User: The target is the tail assembly chaperone from Idiomarinaceae.

Target sequence: MGFKFKRVNEITWPVTADVPQDGGKTEKHDFFCRFRYITRSEFNRLQALGEEALMRHVIVGVGETKEDIDTTEKTIREVTEVPYYTSAIYQAFLKVLIGAEAKN

Starting nanobody, numbered sequentially along the chain: QVQLQESGGGLVQAGGSLRLSCKASGIILDMNTTTWYRQAPGKERELVALIYTDDKGKTVDSVKGRFTISRDNVQNTVYLEMNNLKPEDTAVYYCNAYRREESVDYWGQGTQVTVSS

Computed backbone of the complex, before any changes:
């Protein structure tokens, strides 16, 4: 009997972004991002196309709660144009890839 | 019912050109990211090019400058223009459309491209 994979086709994960504020401070924005599964080789190919390509491919949606994920293309486009949100989502996605626990 | 139909494949000499088409029904391609993949015998399916809903297209490095992806919204069709074809481009080419609302990939049946030396 061969190795039995435990796979999840998509996963909803907590994300914390540090949103810049006037005066050199940041404010935390806690939200959820739903990601689609990709293999290591898919990750490498998408990463080579650039962070925008990787993010727009793996993000299924974002939401203030796990139960209310906005999957509209406009929202995904807007989020991926904002570097402090994209940076936070990318770090969360890396944790998903390696099986690291989300904090809290 | 969503259907994607690839066409335009065939046998071509190295250095030649082909244009692949992916015509869709039941899904609107200017509202969903469309991706071309290819799969050579004995290899994994690999991404070749994609086009976003805002018409940004990207191609992988191995085909950059040779392949161009575009969309005709009136025809609900995405194209892959392939120029300066090489034997290593030989593969079955698949069209994929991803519908985020359902979290579902839709695939065509594929079209064979064979590049002879």
């Amino acid at each position: 009997m061969g190795f039995k994979f435990k796979r999840v086709n998509e996963i909803t994960w907590p994300v914390t972004a540090d949103v810049p504020q006037d005066g050199g401070k940041t404010e935390k924005h806690d939200f959820f991002c739903r990601f689609r599964y990709i293999t290591r080789s898919e990750f490498n190919r998408l990463q080579a196309l650039g962070e925008e390509a990787l993010m727009r491919h793996v993000i299924v949606g974002v939401g203030e709660t796990k139960e209310d994920i906005d999957t509209t293309e406009k929202t995904i486009r807007e989020v991926t144009e904002v570097p402090y949100y994209t940076s936070a989502i990318y770090q969360a996605f890396l944790k998903v890839l390696i099986g690291a626990e989300a904090k809290n | 019912q969503v259907q994607l139909q690839e066409s335009g494949g065939g046998l071509v000499q190295a250095g030649g050109s082909l244009r692949l088409s992916c015509k869709a029904s039941g899904i609107i391609l200017d509202m969903n990211t469309t991706t071309w993949y290819r799969q050579a015998p004995g290899k994994e399916r690999e991404l070749v090019a994609l086009i976003y809903t805002d018409d940004k297209g990207k191609t992988v490095d191995s085909v950059k400058g040779r392949f161009t992806i575009s969309r005709d919204n009136v025809q609900n069709t995405v194209y892959l223009e392939m120029n300066n074809l090489k034997p290593e481009d030989t593969a079955v080419y698949y069209c994929n459309a991803y519908r985020r609302e359902e979290s579902v990939d839709y695939w065509g049946q594929g079209t064979q491209v064979t590049v002879s030396s």

The structures and binding effects discussed here may be plausible, but all are predictions rather than measurements.

The first trial is L50->P + D54->A, in the binder's CDR2. What happens?

Expert: It ranks about the same, so the starting nanobody remains the working design. A54 gives up a salt bridge to target R56 and packing on R77, while P50 sits against target L49, which leucine only grazed. These changes may offset each other.

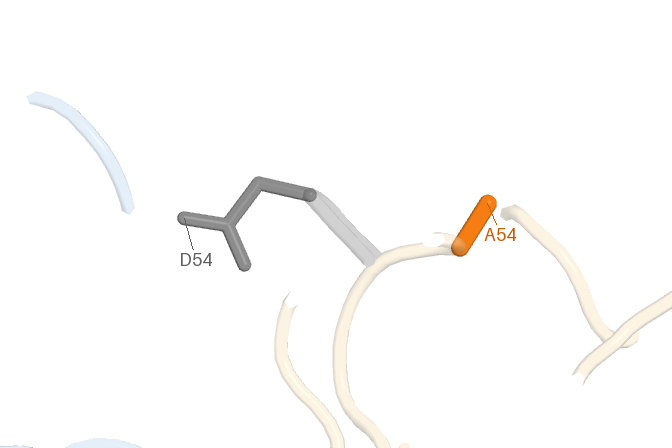
D54->A, with the old binder overlaid on the new pose and no target residue near enough to draw; close-ups show old side chains gray, new ones orange and target residues blue. These views use one predicted model apiece and draw its polar contacts as dashes; some don't hold up in repeat predictions, and the text doesn't count them.

User: What about E101->Q in CDR3?

Expert: The predicted effect is neutral, and the mutation is not kept. Both side chains only brush target T71, so this charge seems to matter little.

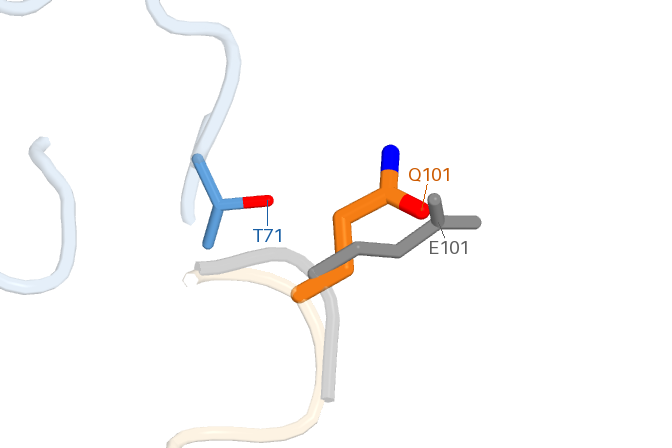
E101->Q beside target T71.

User: And K56->H in CDR2 + R100->V in CDR3?

Expert: That ranks far worse, with no reliable binding pose. K56 formed salt bridges with target E52 and E81. R100 paired with target E73, hydrogen-bonded to the backbone of R56 and I59, and lay against V60, T71 and I76. Losing either long, positive side chain could be responsible.

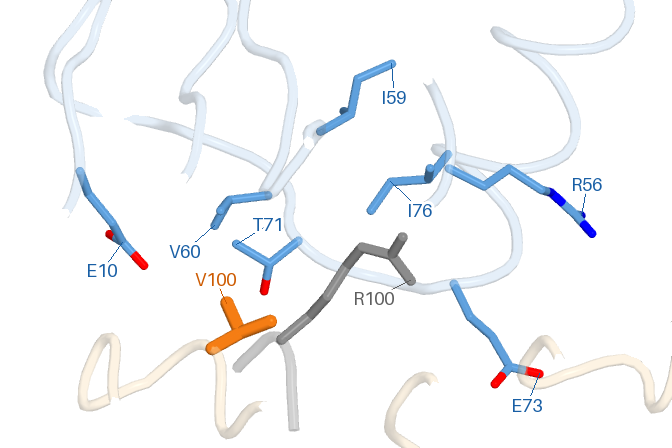
R100->V with target R56, I59, V60, E73 and I76.

User: How does Y52->F in CDR2 + E101->R in CDR3 fare?

Expert: It brings a predicted gain and becomes the working design. F52 trades a hydrogen bond to the backbone of target A53 for packing on that residue, and still rests against R56. R101 only skims target T71. A nonpolar ring may suit the small alanine surface, but the pair does not reveal which mutation helps.

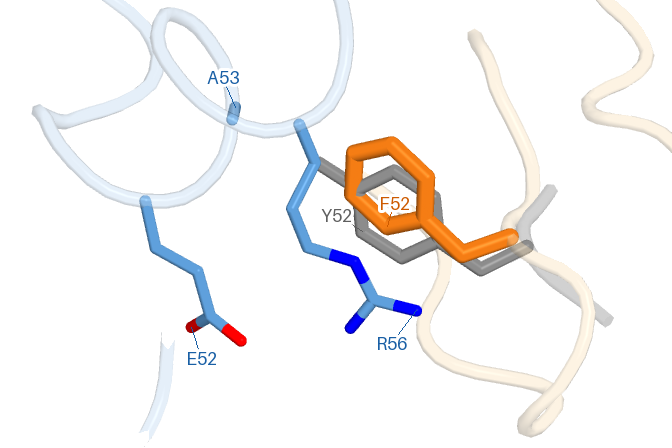
Y52->F with target E52, A53 and R56.

User: Next is T33->S in CDR1 + R100->S.

Expert: The predicted loss is large, and no dependable pose emerges. T33 had little contact with target E73, whereas R100 held it in a salt bridge. Serine can match neither arginine's reach nor its charge, making position 100 the likelier cause.

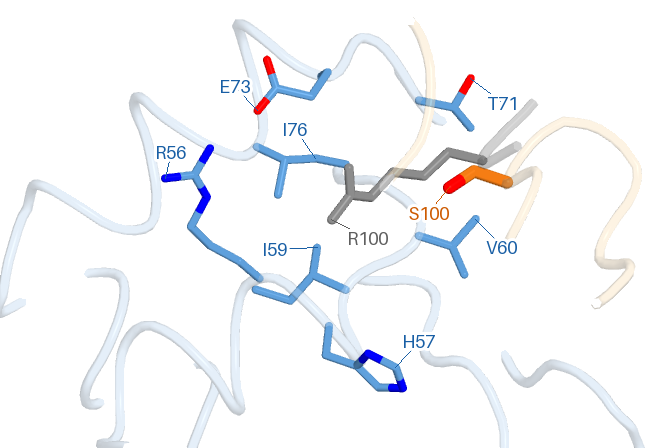
R100->S with target R56, I59, V60, E73 and I76.

User: What does N32->W do in CDR1?

Expert: It ranks far worse, although neither residue holds a steady target contact. Elsewhere, binder E46 and T53 lose their packing on target R45 and E73, while new contacts form with target L49 and E52. The bulky ring may shift the binder, but the contacts do not explain so large a drop.

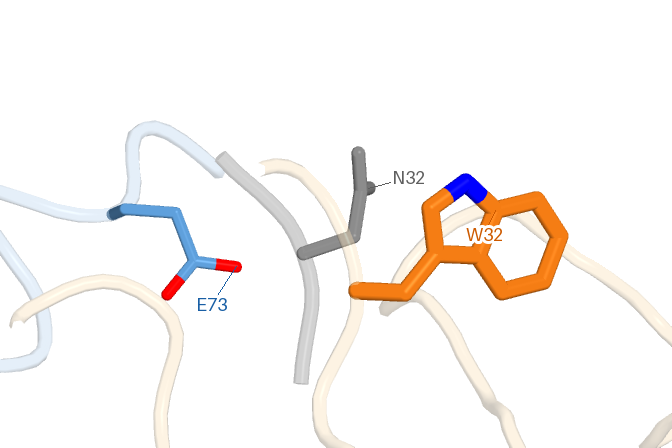
N32->W near target E73.

User: What about L50->F + R101->Y?

Expert: The predicted effect is negative. F50 extends leucine's contact with target L49 to L46 and A53, while Y101 stays at the fringe of target T71. Broader packing does not deliver a better rank here, and the contacts leave the reason open.

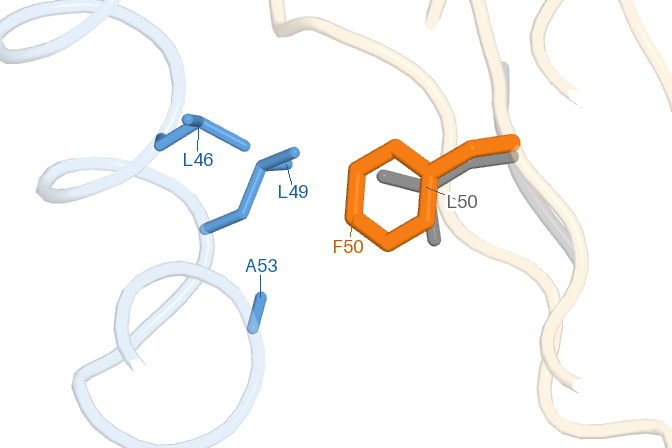
L50->F with target L46, L49 and A53.

User: And Y98->E + S103->Y, both in CDR3?

Expert: The pair ranks far worse and has no trustworthy pose. Y98 lay against target R36, and S103 hydrogen-bonded to target E10. Glutamate might seem a natural partner for arginine, but it removes the ring's packing surface, and tyrosine may be too bulky for serine's place.

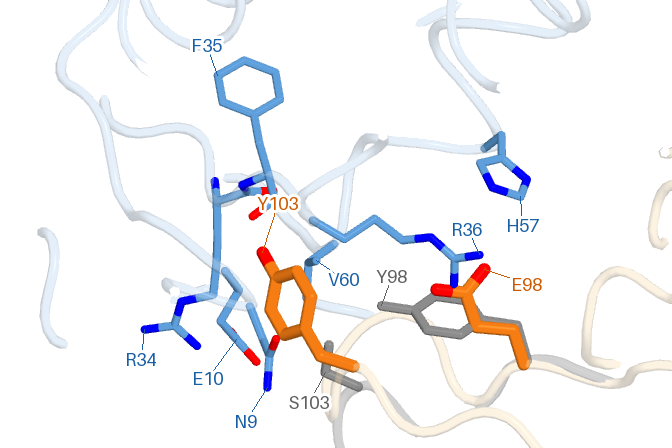
Y98->E + S103->Y overlaid on the earlier pose, with target E10, R36, H57 and V60.

User: How about L50->Y + K56->Q?

Expert: This is a large predicted loss, with the binder's placement uncertain. Tyrosine puts a larger, more polar group where leucine met target L49, and neutral glutamine cannot make lysine's salt bridges to target E52 and E81. Either could contribute.

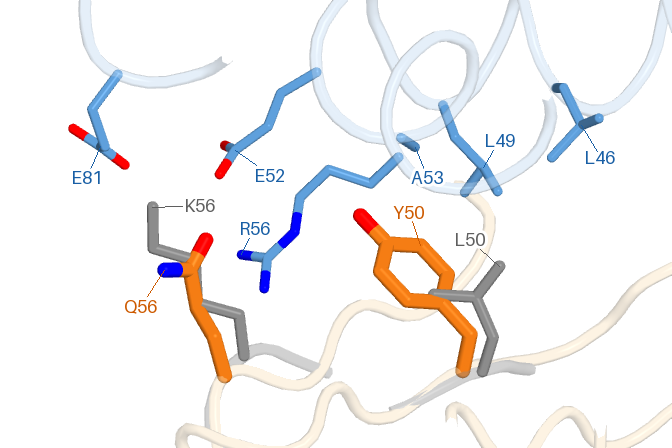
L50->Y + K56->Q with target L46, L49, E52, R56 and E81.

User: What comes of T53->V + K58->F in CDR2?

Expert: The design ranks better, and both mutations join the working design. V53 still packs on target E73, though threonine's hydrogen bonds to E73 and R77 are gone. F58 covers target L49, E52 and A53, where lysine reached only L49, so the ring plausibly fits this helix surface well. Binder N32 and Y98 also gain hydrogen bonds to target E73 and E10, respectively, and binder D54 gains a salt bridge to R77. The credit cannot be divided between the mutations.

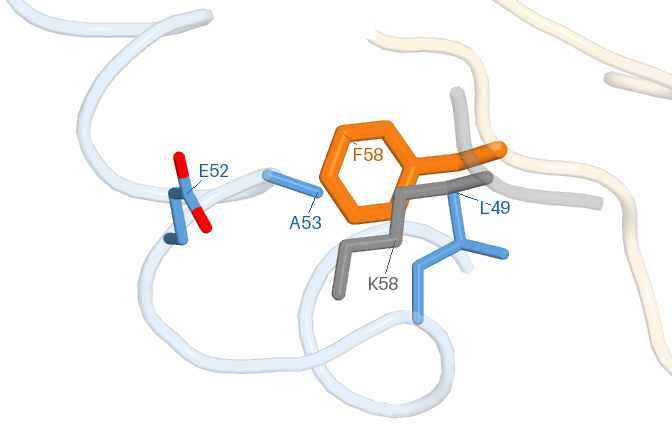
K58->F with target L49, E52 and A53.

User: What does Y98->R do alone?

Expert: It ranks worse. Arginine still lies against target R36, but brings a like charge close and lacks tyrosine's hydrogen bond to target E10. Binder R100 also loses its contacts with target V60 and the R56 backbone. Repulsion may be unsettling the loop.

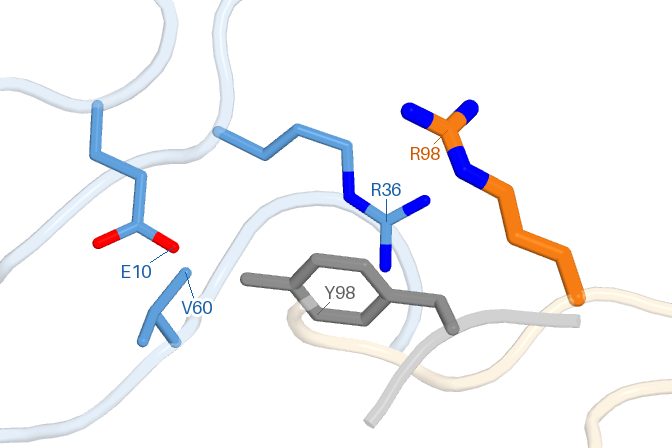
Y98->R with target E10, R36 and V60.

User: And L50->Y + R100->L?

Expert: The predicted effect is strongly negative, and no pose is convincing. Leucine could offer nonpolar packing to target V60 and I76, but not arginine's salt bridge or side-chain hydrogen bonds. Y50, replacing the leucine against target L49, also appeared in an earlier large loss, so the cause is ambiguous.

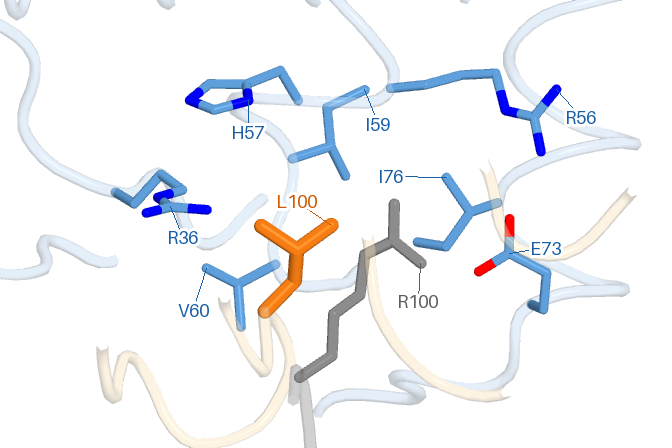
R100->L overlaid on the earlier pose, with target R56, I59, V60, E73 and I76.

User: Next is K56->F + S103->G.

Expert: It ranks far worse, without a well-defined pose. Phenylalanine cannot keep lysine's salt bridge to target E52, and glycine has no hydroxyl to offer target E10. Two polar links are removed at once, so their separate importance is unclear.

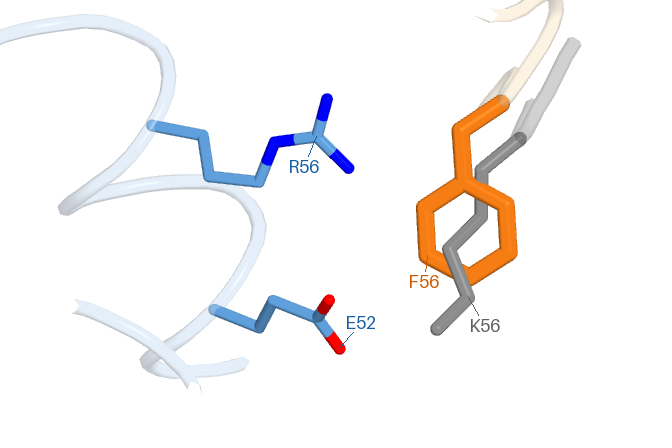
K56->F with target E52 and R56.

User: What about the conservative pair V53->I + D54->E?

Expert: That gives a predicted loss. I53 packs on target E73 as valine did. E54 keeps the salt bridge to target R56, but loses the one to R77 and approaches the like charge of target E52. Binder N32 and Y98 lose their hydrogen bonds too. The extra length may misplace the acid, though isoleucine could share the blame.

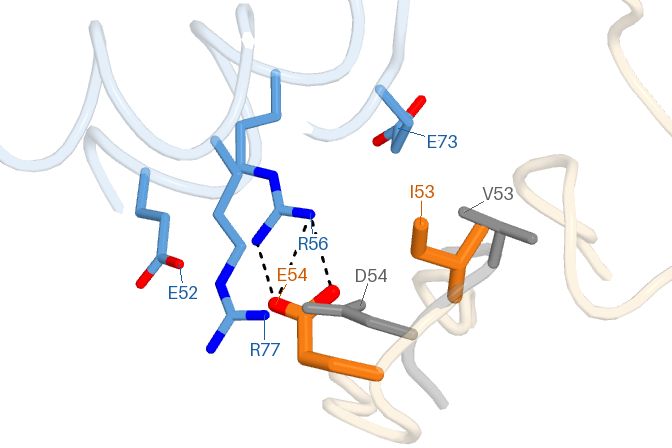
V53->I + D54->E with target E52, R56, E73 and R77.

User: How does E102->G in CDR3 fare?

Expert: The predicted effect is positive, and G102 enters the working design. Neither residue makes steady target contact, and binder Y98 even loses its hydrogen bond to target E10. The contacts do not account for the gain; added loop flexibility or the removal of a negative charge might.

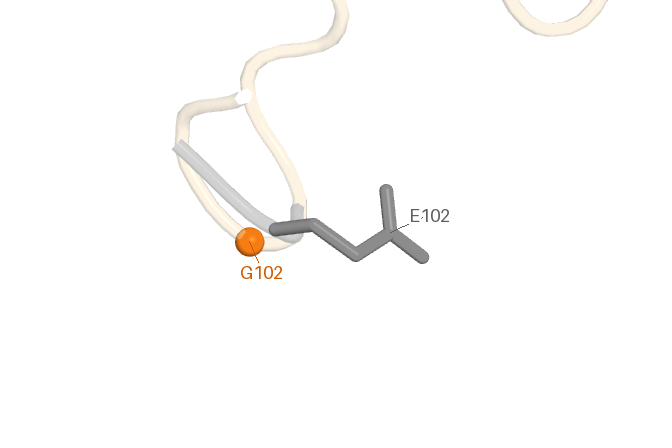
E102->G, with no target residue near enough to draw.

User: And Y98->F?

Expert: It ranks far worse. Phenylalanine keeps the packing on target R36 and adds H57, but binder S103 loses its hydrogen bond to target E10, and binder E46 its packing on R45. Tyrosine's hydroxyl had no steady target partner in the working design, so it may matter indirectly, perhaps by positioning the loop.

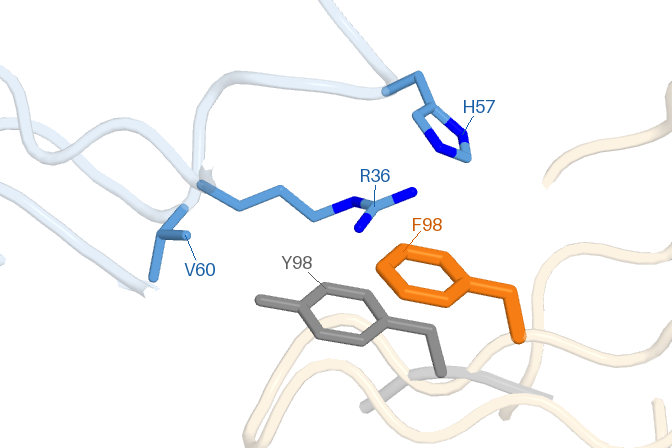
Y98->F with target R36, H57 and V60.

User: What about F52->Y + Y98->V?

Expert: The predicted loss is large, with no reliable pose. The pair returns a hydroxyl to the ring against target A53 and R56, and removes the ring against target R36. Since both single replacements of Y98 ranked worse, valine is a plausible cause.

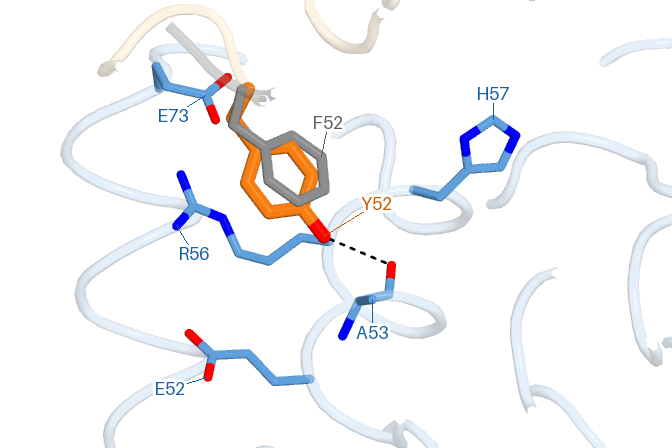
F52->Y with target E52, A53, R56 and H57.

User: And F52->Y + F58->Y?

Expert: It ranks worse despite adding hydrogen bonds. Y52 bonds to the backbone of target A53 and Y58 to target E52, each replacing packing on that residue. Binder R100 also comes close to the like charge of target R56. The new bonds may not repay the cost of taking hydroxyls out of water.

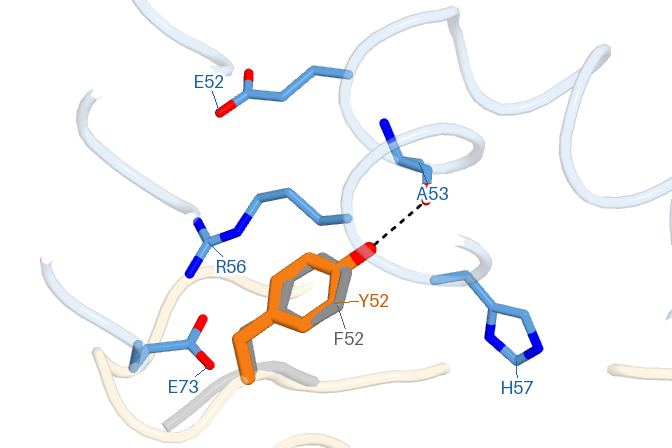
F52->Y with target E52, A53, R56 and E73.

User: What happens with L50->A + R100->Y?

Expert: The predicted effect is strongly negative, leaving the pose unresolved. L50 only lightly touched target L46, L49 and H57, while R100 tied together target E73, V60, I76 and the nearby backbone. Tyrosine has bulk but no positive charge, which probably matters more than shortening leucine.

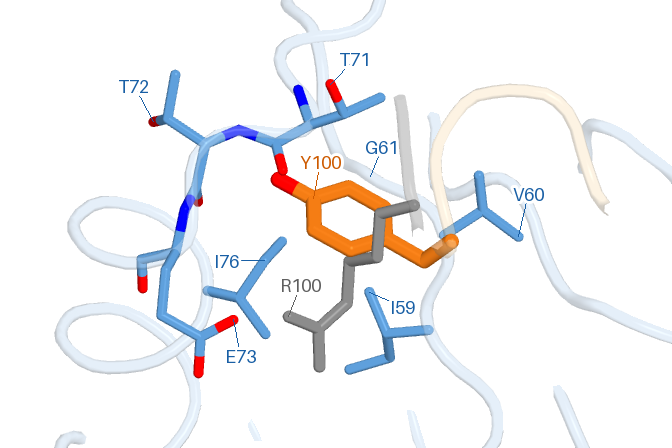
R100->Y overlaid on the earlier pose, with target I59, V60, E73 and I76.

User: Which design is best overall, and what does this target want from a binder?

Expert: The best carries Y52->F + T53->V + K58->F + E101->R + E102->G. It ranks far better than the start, and its predicted interface is moderately confident.

Final sequence: QVQLQESGGGLVQAGGSLRLSCKASGIILDMNTTTWYRQAPGKERELVALIFVDDKGFTVDSVKGRFTISRDNVQNTVYLEMNNLKPEDTAVYYCNAYRRRGSVDYWGQGTQVTVSS

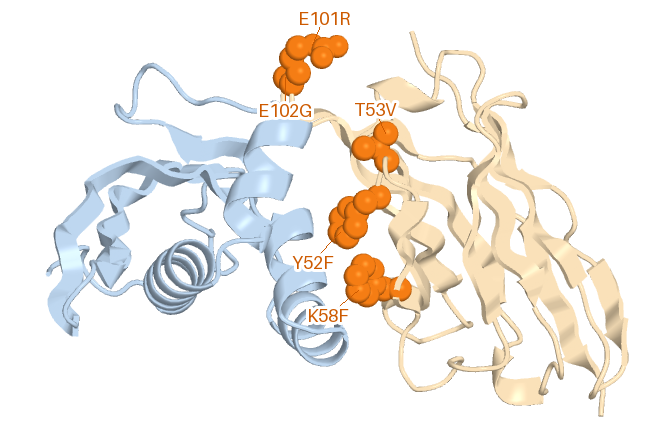
The final complex, with the target pale blue, the binder pale orange and the changed side chains as orange spheres.

In CDR3, the predictions favor arginine at 100, reaching target E73 and the backbone of R56 and I59. Every variant lacking it ranks far worse, although each carries a second mutation. They also favor tyrosine at 98 against target R36, where even phenylalanine fares badly, and glycine over glutamate at 102. Binder S103 and D105 supply polar links to target E10 and R36.

In CDR2, they favor phenylalanines at 52 and 58 over the target's L49 to R56 stretch, valine at 53 against E73, and lysine at 56 for E52, all on evidence from paired mutations. Aspartate at 54 bridges target R56 and R77, though an early pair lost it without a net penalty.

The predictions argue against tryptophan at binder position 32, positive charge at 98, aromatic rings at 50, and hydroxyls added to both CDR2 phenylalanines. Extra contacts alone are no guarantee of a predicted gain.